# Tuning a nanobody against the ribonuclease P protein

The target is the ribonuclease P protein component from unclassified Gammaproteobacteria: MSLRRAGPRDASACPSSGVPGRRKRFAKQSRLDHPLEFKRVFRSSHRSVDRLFVAVARVNDKEQARLGLAISKKWVKKAVVRNRLKRQIRESFRKHQTQLAGLDIVVMTNRAPGQPSNKQISESLQNHWLTLLKKCEQSSSQ

The starting nanobody, numbered sequentially along its chain: QVQLQESGGGLVQAGGSLRLSCAASGNIDDLLWVGWYRQAPGKEREFVAAILASGRTDYADSVKGRFTISRDNAKNTVYLQMNSLKPEDTAVYYCASLPTDYWGQGTQVTVSS

Modelled complex:
């Protein structure tokens, strides 16, 4: 399903009896903004690490996935590069949001991520989502 | 790559104190977050305490007021000061960091009644 950016009519008028899952958007309720929420995720031992990113997840008490970003100015000095990474992470999250339902996730850059291509970023994030789902499923089954 | 090594565990009587150390092989200023976890036999690993690069701390409710986490950048070490120890604190204690996904071998803490 391709995401289509629509005006207020589509976003605000999505009825309960409509087509489920038709819109994949990064809504405010899908964001981790508060420091306490970040702290709760950081407490989790469910981590996925590669050269580009570190992702941590916890099982939440909601029916949807939420995403927080911690992109370090120390390791990614230029704002334009940080903003590009944030856009790529949000886009990948949005595309997988139904599969990630029930998880709060924080994505950080690893040290010195270099200059990865869009394909490298996308593949890295897909692997992180799958790893976190597997780890959180194993934890909840105990 | 940064590696972590725990030390300072041992046997102590209830009410006693112990200080755990988590020594980093790399520059600890590069770590966003360093935390302690513990695991008792037959139980899941649980969060104990953490310190961020900013110096902000976070504690599990069960240890607030008894445990203090701190960092010494000159020694590349994070400490967990454990006071007023209880038999329920008996566990293997592990340190871990972000963004590094390393876990040490753990250090055993045993609190006798």
């Amino acid at each position: 399903m391709s995401l289509r950016r629509a005006g207020p009519r589509d976003a605000s008028a999505c009825p309960s009896s409509g087509v489920p899952g038709r819109r994949k958007r990064f809504a405010k309720q899908s964001r981790l903004d508060h420091p306490l929420e970040f702290k709760r995720v950081f407490r989790s031992s469910h981590r996925s690490v590669d050269r580009l990113f570190v992702a941590v997840a916890r099982v939440n008490d909601k029916e949807q996935a939420r995403l927080g970003l911690a992109i370090s100015k120390k390791w990614v000095k230029k704002a334009v590069v940080r903003n590009r990474l944030k856009r790529q992470i949000r886009e990948s999250f949005r595309k997988h949001q139904t599969q990630l339902a029930g998880l709060d996730i924080v994505v950080m850059t690893n040290r010195a991520p270099g200059q990865p291509s869009n394909k490298q970023i996308s593949e890295s994030l897909q692997n992180h989502w799958l790893t976190l789902l597997k780890k959180c499923e194993q934890s909840s089954s105990q | 790559q940064v590696q972590l090594q725990e030390s300072g565990g041992g046997l102590v009587q209830a009410g006693g104190s112990l200080r755990l150390s988590c020594a980093a092989s790399g520059n600890i200023d590069d770590l966003l977050w360093v935390g302690w976890y513990r695991q008792a036999p037959g139980k899941e690993r649980e969060f104990v305490a953490a310190i961020l690069a900013s110096g902000r701390t976070d504690y599990a409710d069960s240890v607030k007021g008894r445990f203090t986490i701190s960092r010494d950048n000159a020694k590349n070490t994070v400490y967990l000061q454990m006071n007023s120890l209880k038999p329920e604190d008996t566990a293997v204690y592990y340190c871990a960091s972000l963004p590094t996904d390393y876990w040490g071998q753990g250090t055993q803490v045993t609190v006798s009644s």

The structures and outcomes here are computed predictions, unverified by experiment.

## 1. Trp33 to Tyr

With Trp33 changed to Tyr, the binder likely ranks below the running best, our starting design. In CDR1, Trp33 rests against the target's helical Phe42. The candidate cannot be placed reliably, but a smaller ring may cover Phe42 less well.

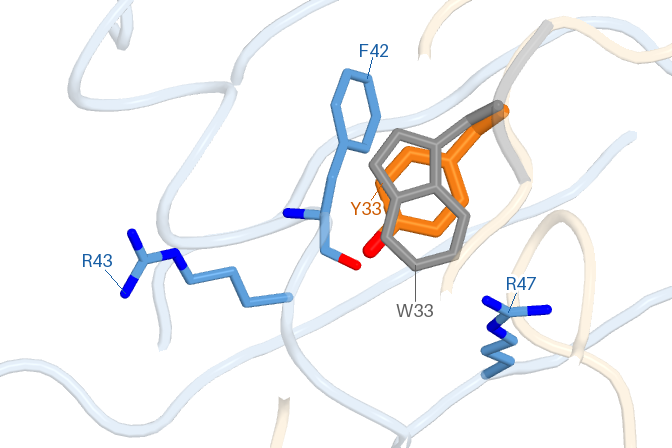
Trp33 to Tyr, overlaid on the earlier pose, with the old side chain gray, the new one orange and the target's Phe42, Arg43 and Arg47 blue. Each close-up shows one of several predicted models, with close polar atoms joined by dashes; the text follows the consensus of the predictions, so the two can differ.

## 2. Trp33 to Asp

Note on Trp33 to Asp: predicted binding goes down sharply. The pose is again uncertain. Tyrosine at least offers the target's Phe42 a ring, whereas aspartate is small and charged, which may explain the steeper fall.

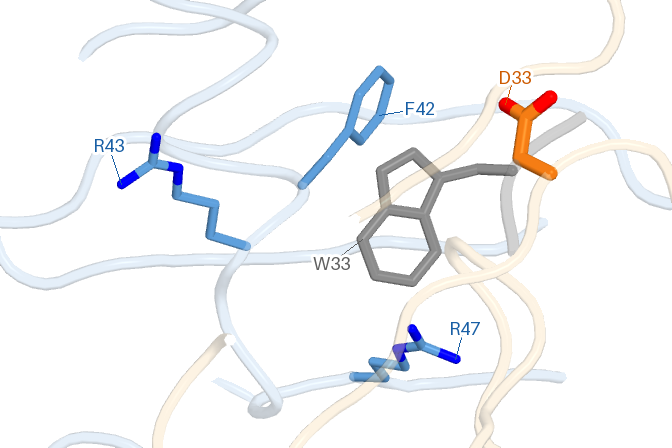
Trp33 to Asp, overlaid on the earlier pose near the target's Phe42, Arg43 and Arg47.

## 3. Asp30 to Gln

Bottom line on Asp30 to Gln: poorer predicted binding. This CDR1 aspartate forms salt bridges with the target's loop residues Lys74 and Arg111. No dependable pose emerges, but neutral glutamine cannot supply that charge pairing.

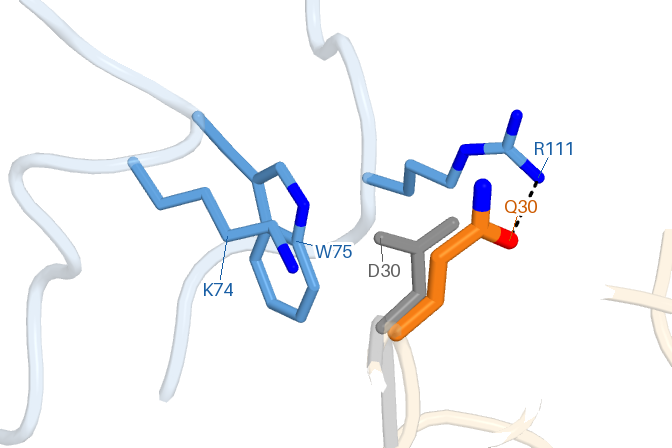
Asp30 to Gln beside the target's Lys74, Trp75 and Arg111.

## 4. Leu98 to Val

With Leu98 changed to Val, the binder likely ranks far below the running best. From CDR3, Leu98 nestles against the target's Phe42 and strand residues Arg47, Val56 and Met108. Valine's placement is unresolved, though it may be too short for this largely greasy patch.

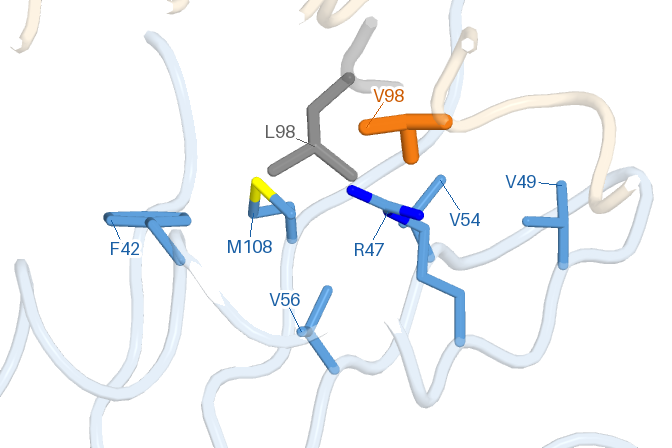
Leu98 to Val among the target's Phe42, Arg47, Val56 and Met108.

## 5. Leu98 to Trp

Note on Leu98 to Trp: expected binding drops steeply. There is no trustworthy pose to inspect. Tryptophan is hydrophobic, but its rigid double ring probably overfills the space between the target's Phe42 and Met108.

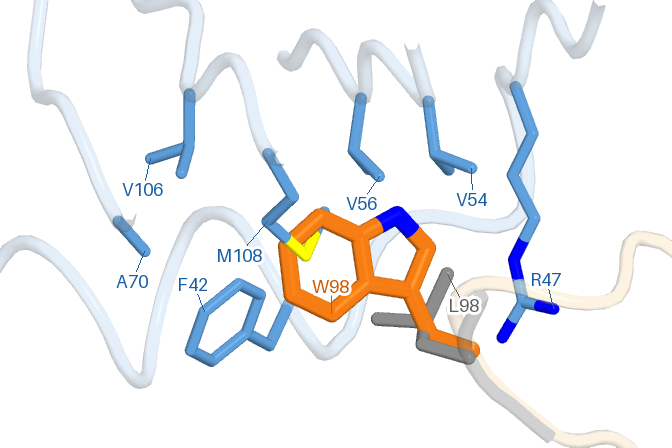
Leu98 to Trp, overlaid on the earlier pose near the target's Phe42, Val56 and Met108.

## 6. Leu98 to Tyr

Bottom line on Leu98 to Tyr: weaker modelled binding, though less so than with valine or tryptophan. The pose is unclear, but a flat ring may only partly mimic leucine's fit.

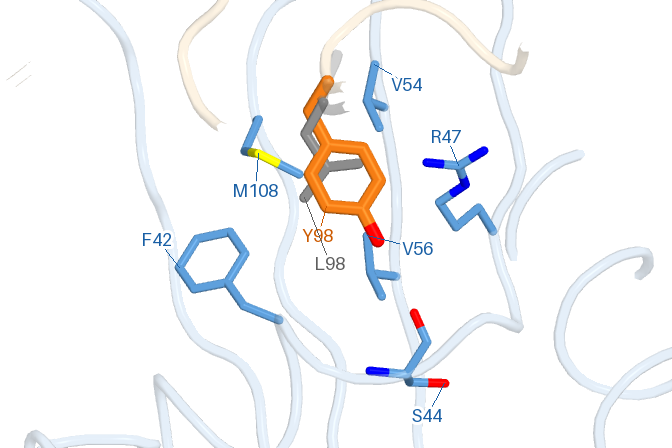
Leu98 to Tyr near the target's Phe42, Arg47 and Met108.

## 7. Pro99 to Glu

With Pro99 changed to Glu, the binder likely ranks far above the running best. The CDR3 proline lies against the target's Val54 and Trp75, while glutamate only grazes Val49, Val54, Asn110 and Arg111. The binder also loses packing between its Asp30 and the target's Arg111, and between its Leu98 and the target's Arg47 and Val56.

These contacts don't explain the gain. Negative charge near a basic surface, or a freer loop, might contribute. Glu99 is carried forward.

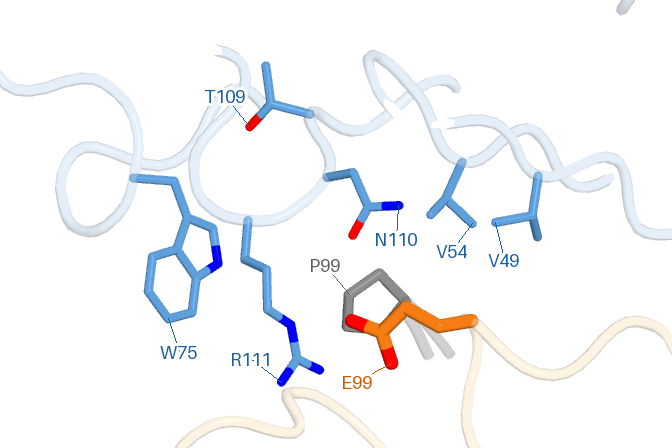
Pro99 to Glu near the target's Val54, Trp75, Asn110 and Arg111.

## 8. Asp101 to Ser

Note on Asp101 to Ser: predicted binding goes down. Asp101 in CDR3 leans on the target's Arg47 and Val49, whereas serine just brushes Val49. Losing reach and charge beside an arginine plausibly outweighs new packing between the binder's framework Tyr37 and the target's Ser45.

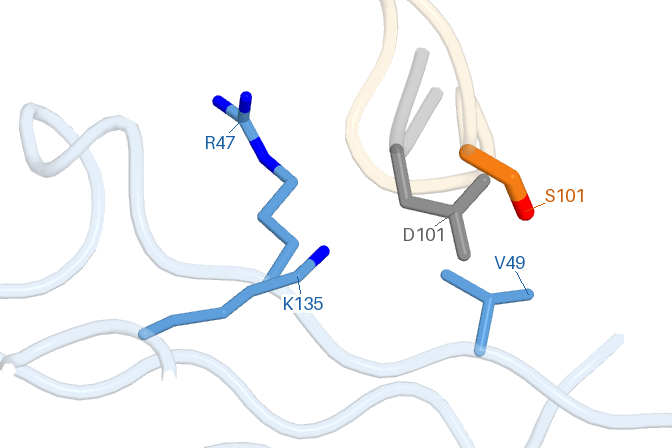
Asp101 to Ser beside the target's Arg47, Val49 and Lys135.

## 9. Arg56 to Asp

Bottom line on Arg56 to Asp: improved predicted binding. The CDR2 arginine has no lasting contact, but aspartate forms a salt bridge with the target's helical Lys39, taking over from the binder's Asp58. The binder's Thr57 also gains a backbone hydrogen bond to that lysine.

The reversal probably turns an unhelpful positive charge into an attraction. Asp56 joins Glu99 in the running best.

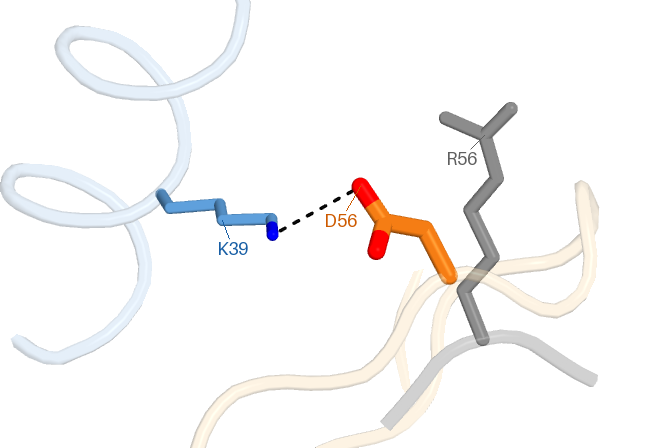
Arg56 to Asp beside the target's Lys39.

## 10. Asp30 to Phe

With Asp30 changed to Phe, the binder likely ranks below the running best. The ring lies against the target's Arg111, but the salt bridges to Lys74 and Arg111 and the contact with Trp75 disappear. Elsewhere, the binder's Asp56 loses its salt bridge while its Asp101 gains one with the target's Lys135. As with glutamine, missing charge is a plausible cause.

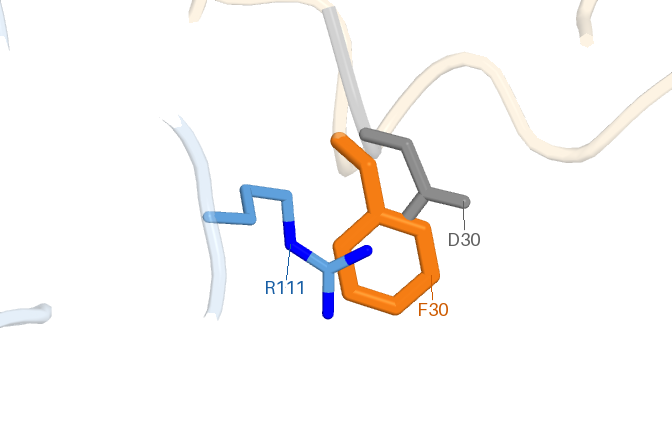
Asp30 to Phe by the target's Arg111, with the old binder overlaid on the new pose.

## 11. Ser97 to Asp

Note on Ser97 to Asp: computed binding falls. Either residue at this CDR3 position hydrogen-bonds through its backbone to the target's Arg47, so the added charge finds no partner. The binder's Glu99 settles against the target's Val49, but the binder's Asp56 loses its salt bridge, which may account for the decline.

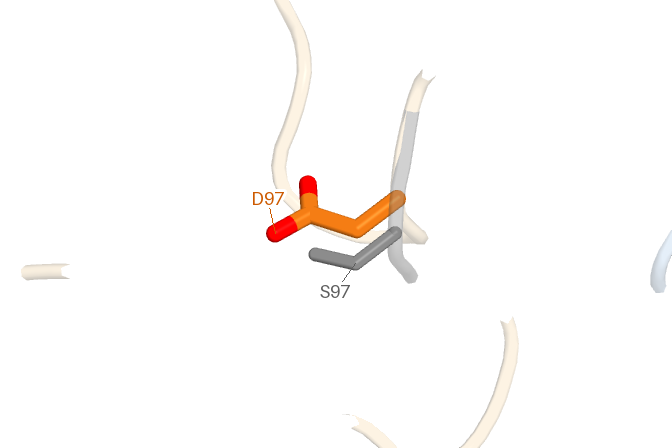
Ser97 to Asp, with no target residue close enough to draw.

## 12. Leu98 to Gln

Bottom line on Leu98 to Gln: much poorer predicted binding. Glutamine keeps contact with the target's Met108 but trades Phe42 for Val54. The binder's Asp56 and Thr57 release the target's Lys39, and new contacts from the binder's Trp33, Tyr37 and Glu44 evidently don't compensate. A polar amide seems ill suited to this patch, even at roughly leucine's size.

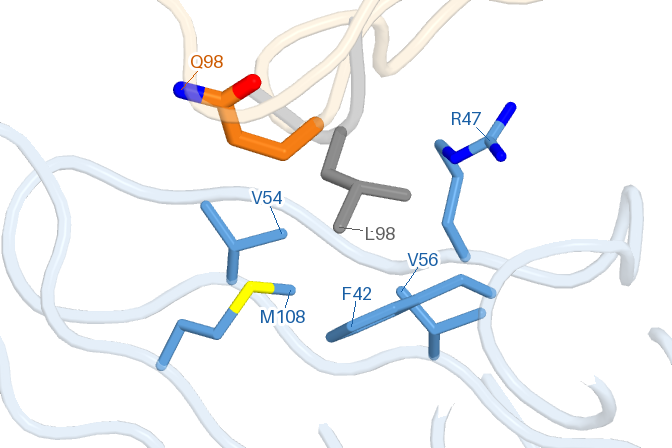
Leu98 to Gln among the target's Phe42, Val54 and Met108.

## 13. Thr57 to Val

With Thr57 changed to Val, the binder likely ranks alongside the running best. This CDR2 position bonds to the target's Lys39 through its backbone, which valine preserves, so the hydroxyl appears dispensable. A salt bridge between the binder's Asp101 and the target's Lys135 brings no clear gain. Thr57 stays.

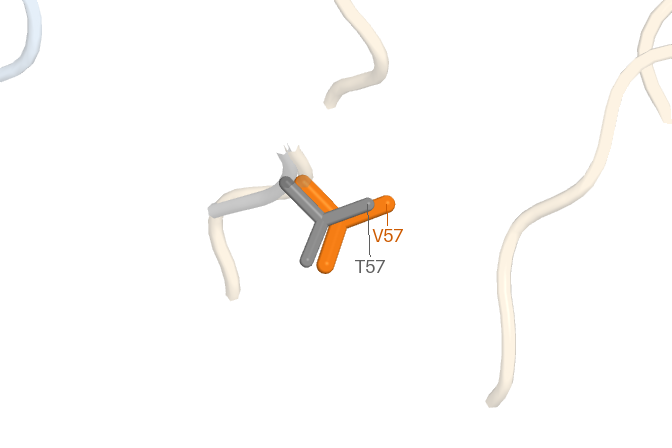
Thr57 to Val, with no target residue near enough to show.

## 14. Asp58 to Glu

Note on Asp58 to Glu: expected binding goes down. In CDR2, Asp58 rests on the target's Lys39 and pairs with Arg43. Glutamate forms salt bridges with both, and the binder's Tyr37 gains hydrogen bonds to the target's backbone.

However, the binder's Asp56 and Thr57 lose Lys39, and its Tyr59 loses a backbone hydrogen bond to Arg43. The longer side chain seems to profit at its neighbors' expense.

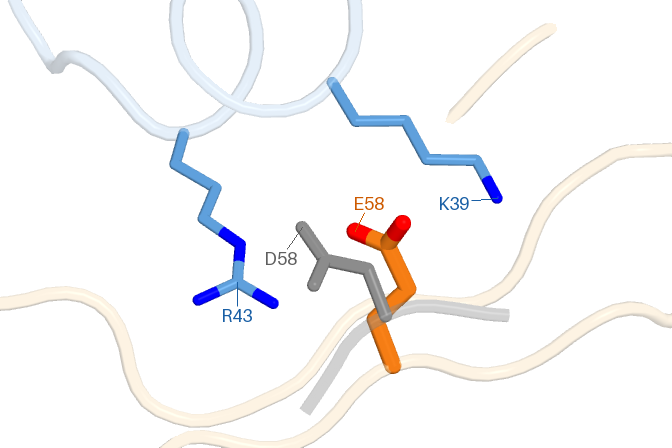
Asp58 to Glu beside the target's Lys39 and Arg43.

## 15. Leu98 to Gly

Bottom line on Leu98 to Gly: far weaker predicted binding. Glycine gives up the target's Phe42 and Met108 and only skims Arg47, Val49 and Val54. The binder's Tyr37 and Asp56 also lose their holds on the target's Arg43 and Lys39, respectively, suggesting that leucine helps seat the wider interface.

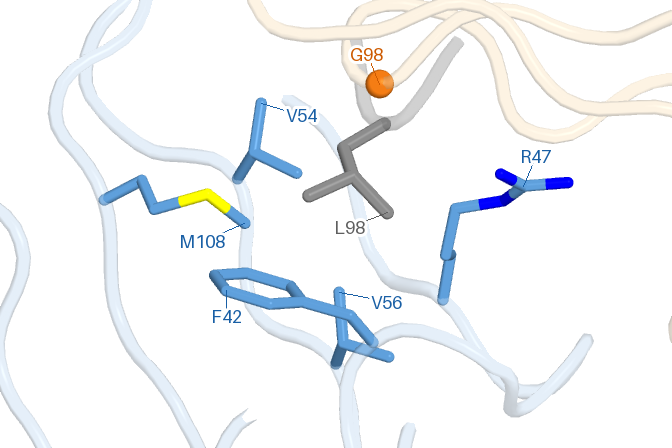
Leu98 to Gly near the target's Phe42, Arg47, Val54 and Met108.

## 16. Leu98 to Tyr, with Glu99 and Asp56 present

With Leu98 changed to Tyr in this background, the binder likely ranks below the running best. Tyrosine still touches the target's Phe42 and Met108, perhaps explaining why it is the least costly replacement tried. Its bulk may shift the binder, though: despite new contacts with the target's Ser44, Ser45 and Lys135, the binder's Tyr37 releases the target's Arg47, and its Asp56 and Thr57 release Lys39.

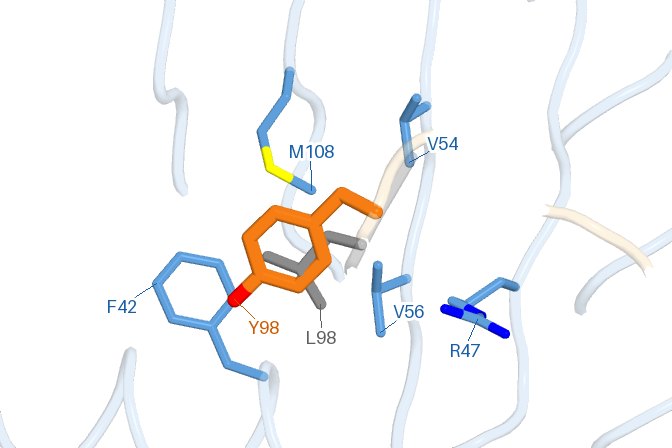
Leu98 to Tyr against the target's Phe42 and Met108.

## What this target wants

The best design combines Pro99 to Glu with Arg56 to Asp. It is predicted to bind far better than the start, with moderate confidence in the modelled interface.

Its sequence: QVQLQESGGGLVQAGGSLRLSCAASGNIDDLLWVGWYRQAPGKEREFVAAILASGDTDYADSVKGRFTISRDNAKNTVYLQMNSLKPEDTAVYYCASLETDYWGQGTQVTVSS

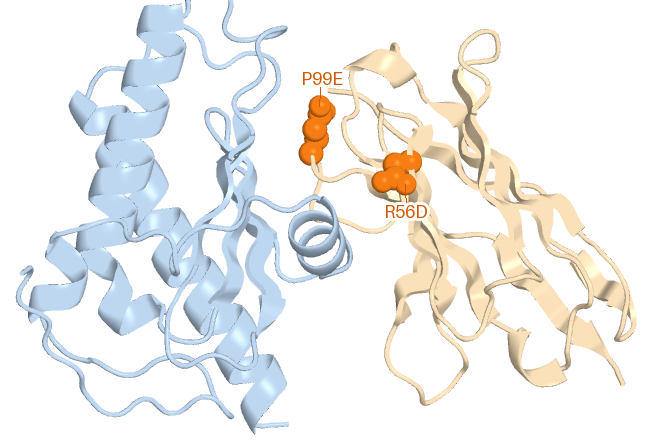
The final complex, with the target pale blue, the binder pale orange and the changed Asp56 and Glu99 side chains as orange spheres.

The predictions favor a fitted hydrophobic core. The binder's Trp33 supplies a large ring against the target's Phe42, and its Leu98 fits against Phe42 and Met108 better than any smaller, bulkier or polar alternative tried.

Around that core, they favor short acidic side chains facing positive charges: the binder's Asp30 at the target's Lys74 and Arg111, Asp56 at Lys39, and Asp58 at Arg43. The binder's Glu99 and Asp101 are also preferred, though their roles are less clear.

Backbone hydrogen bonds from binder positions 57, 59, 97 and 100 complete the interface, together with framework Tyr37 and Phe47 against the target's Arg43. Of these binder positions, 57 tolerates valine, while 97 prefers serine to aspartate.

The predictions argue against shrinking the binder's Trp33, replacing its Leu98, neutralizing its Asp30, lengthening its Asp58, or adding an acid simply because the target is basic.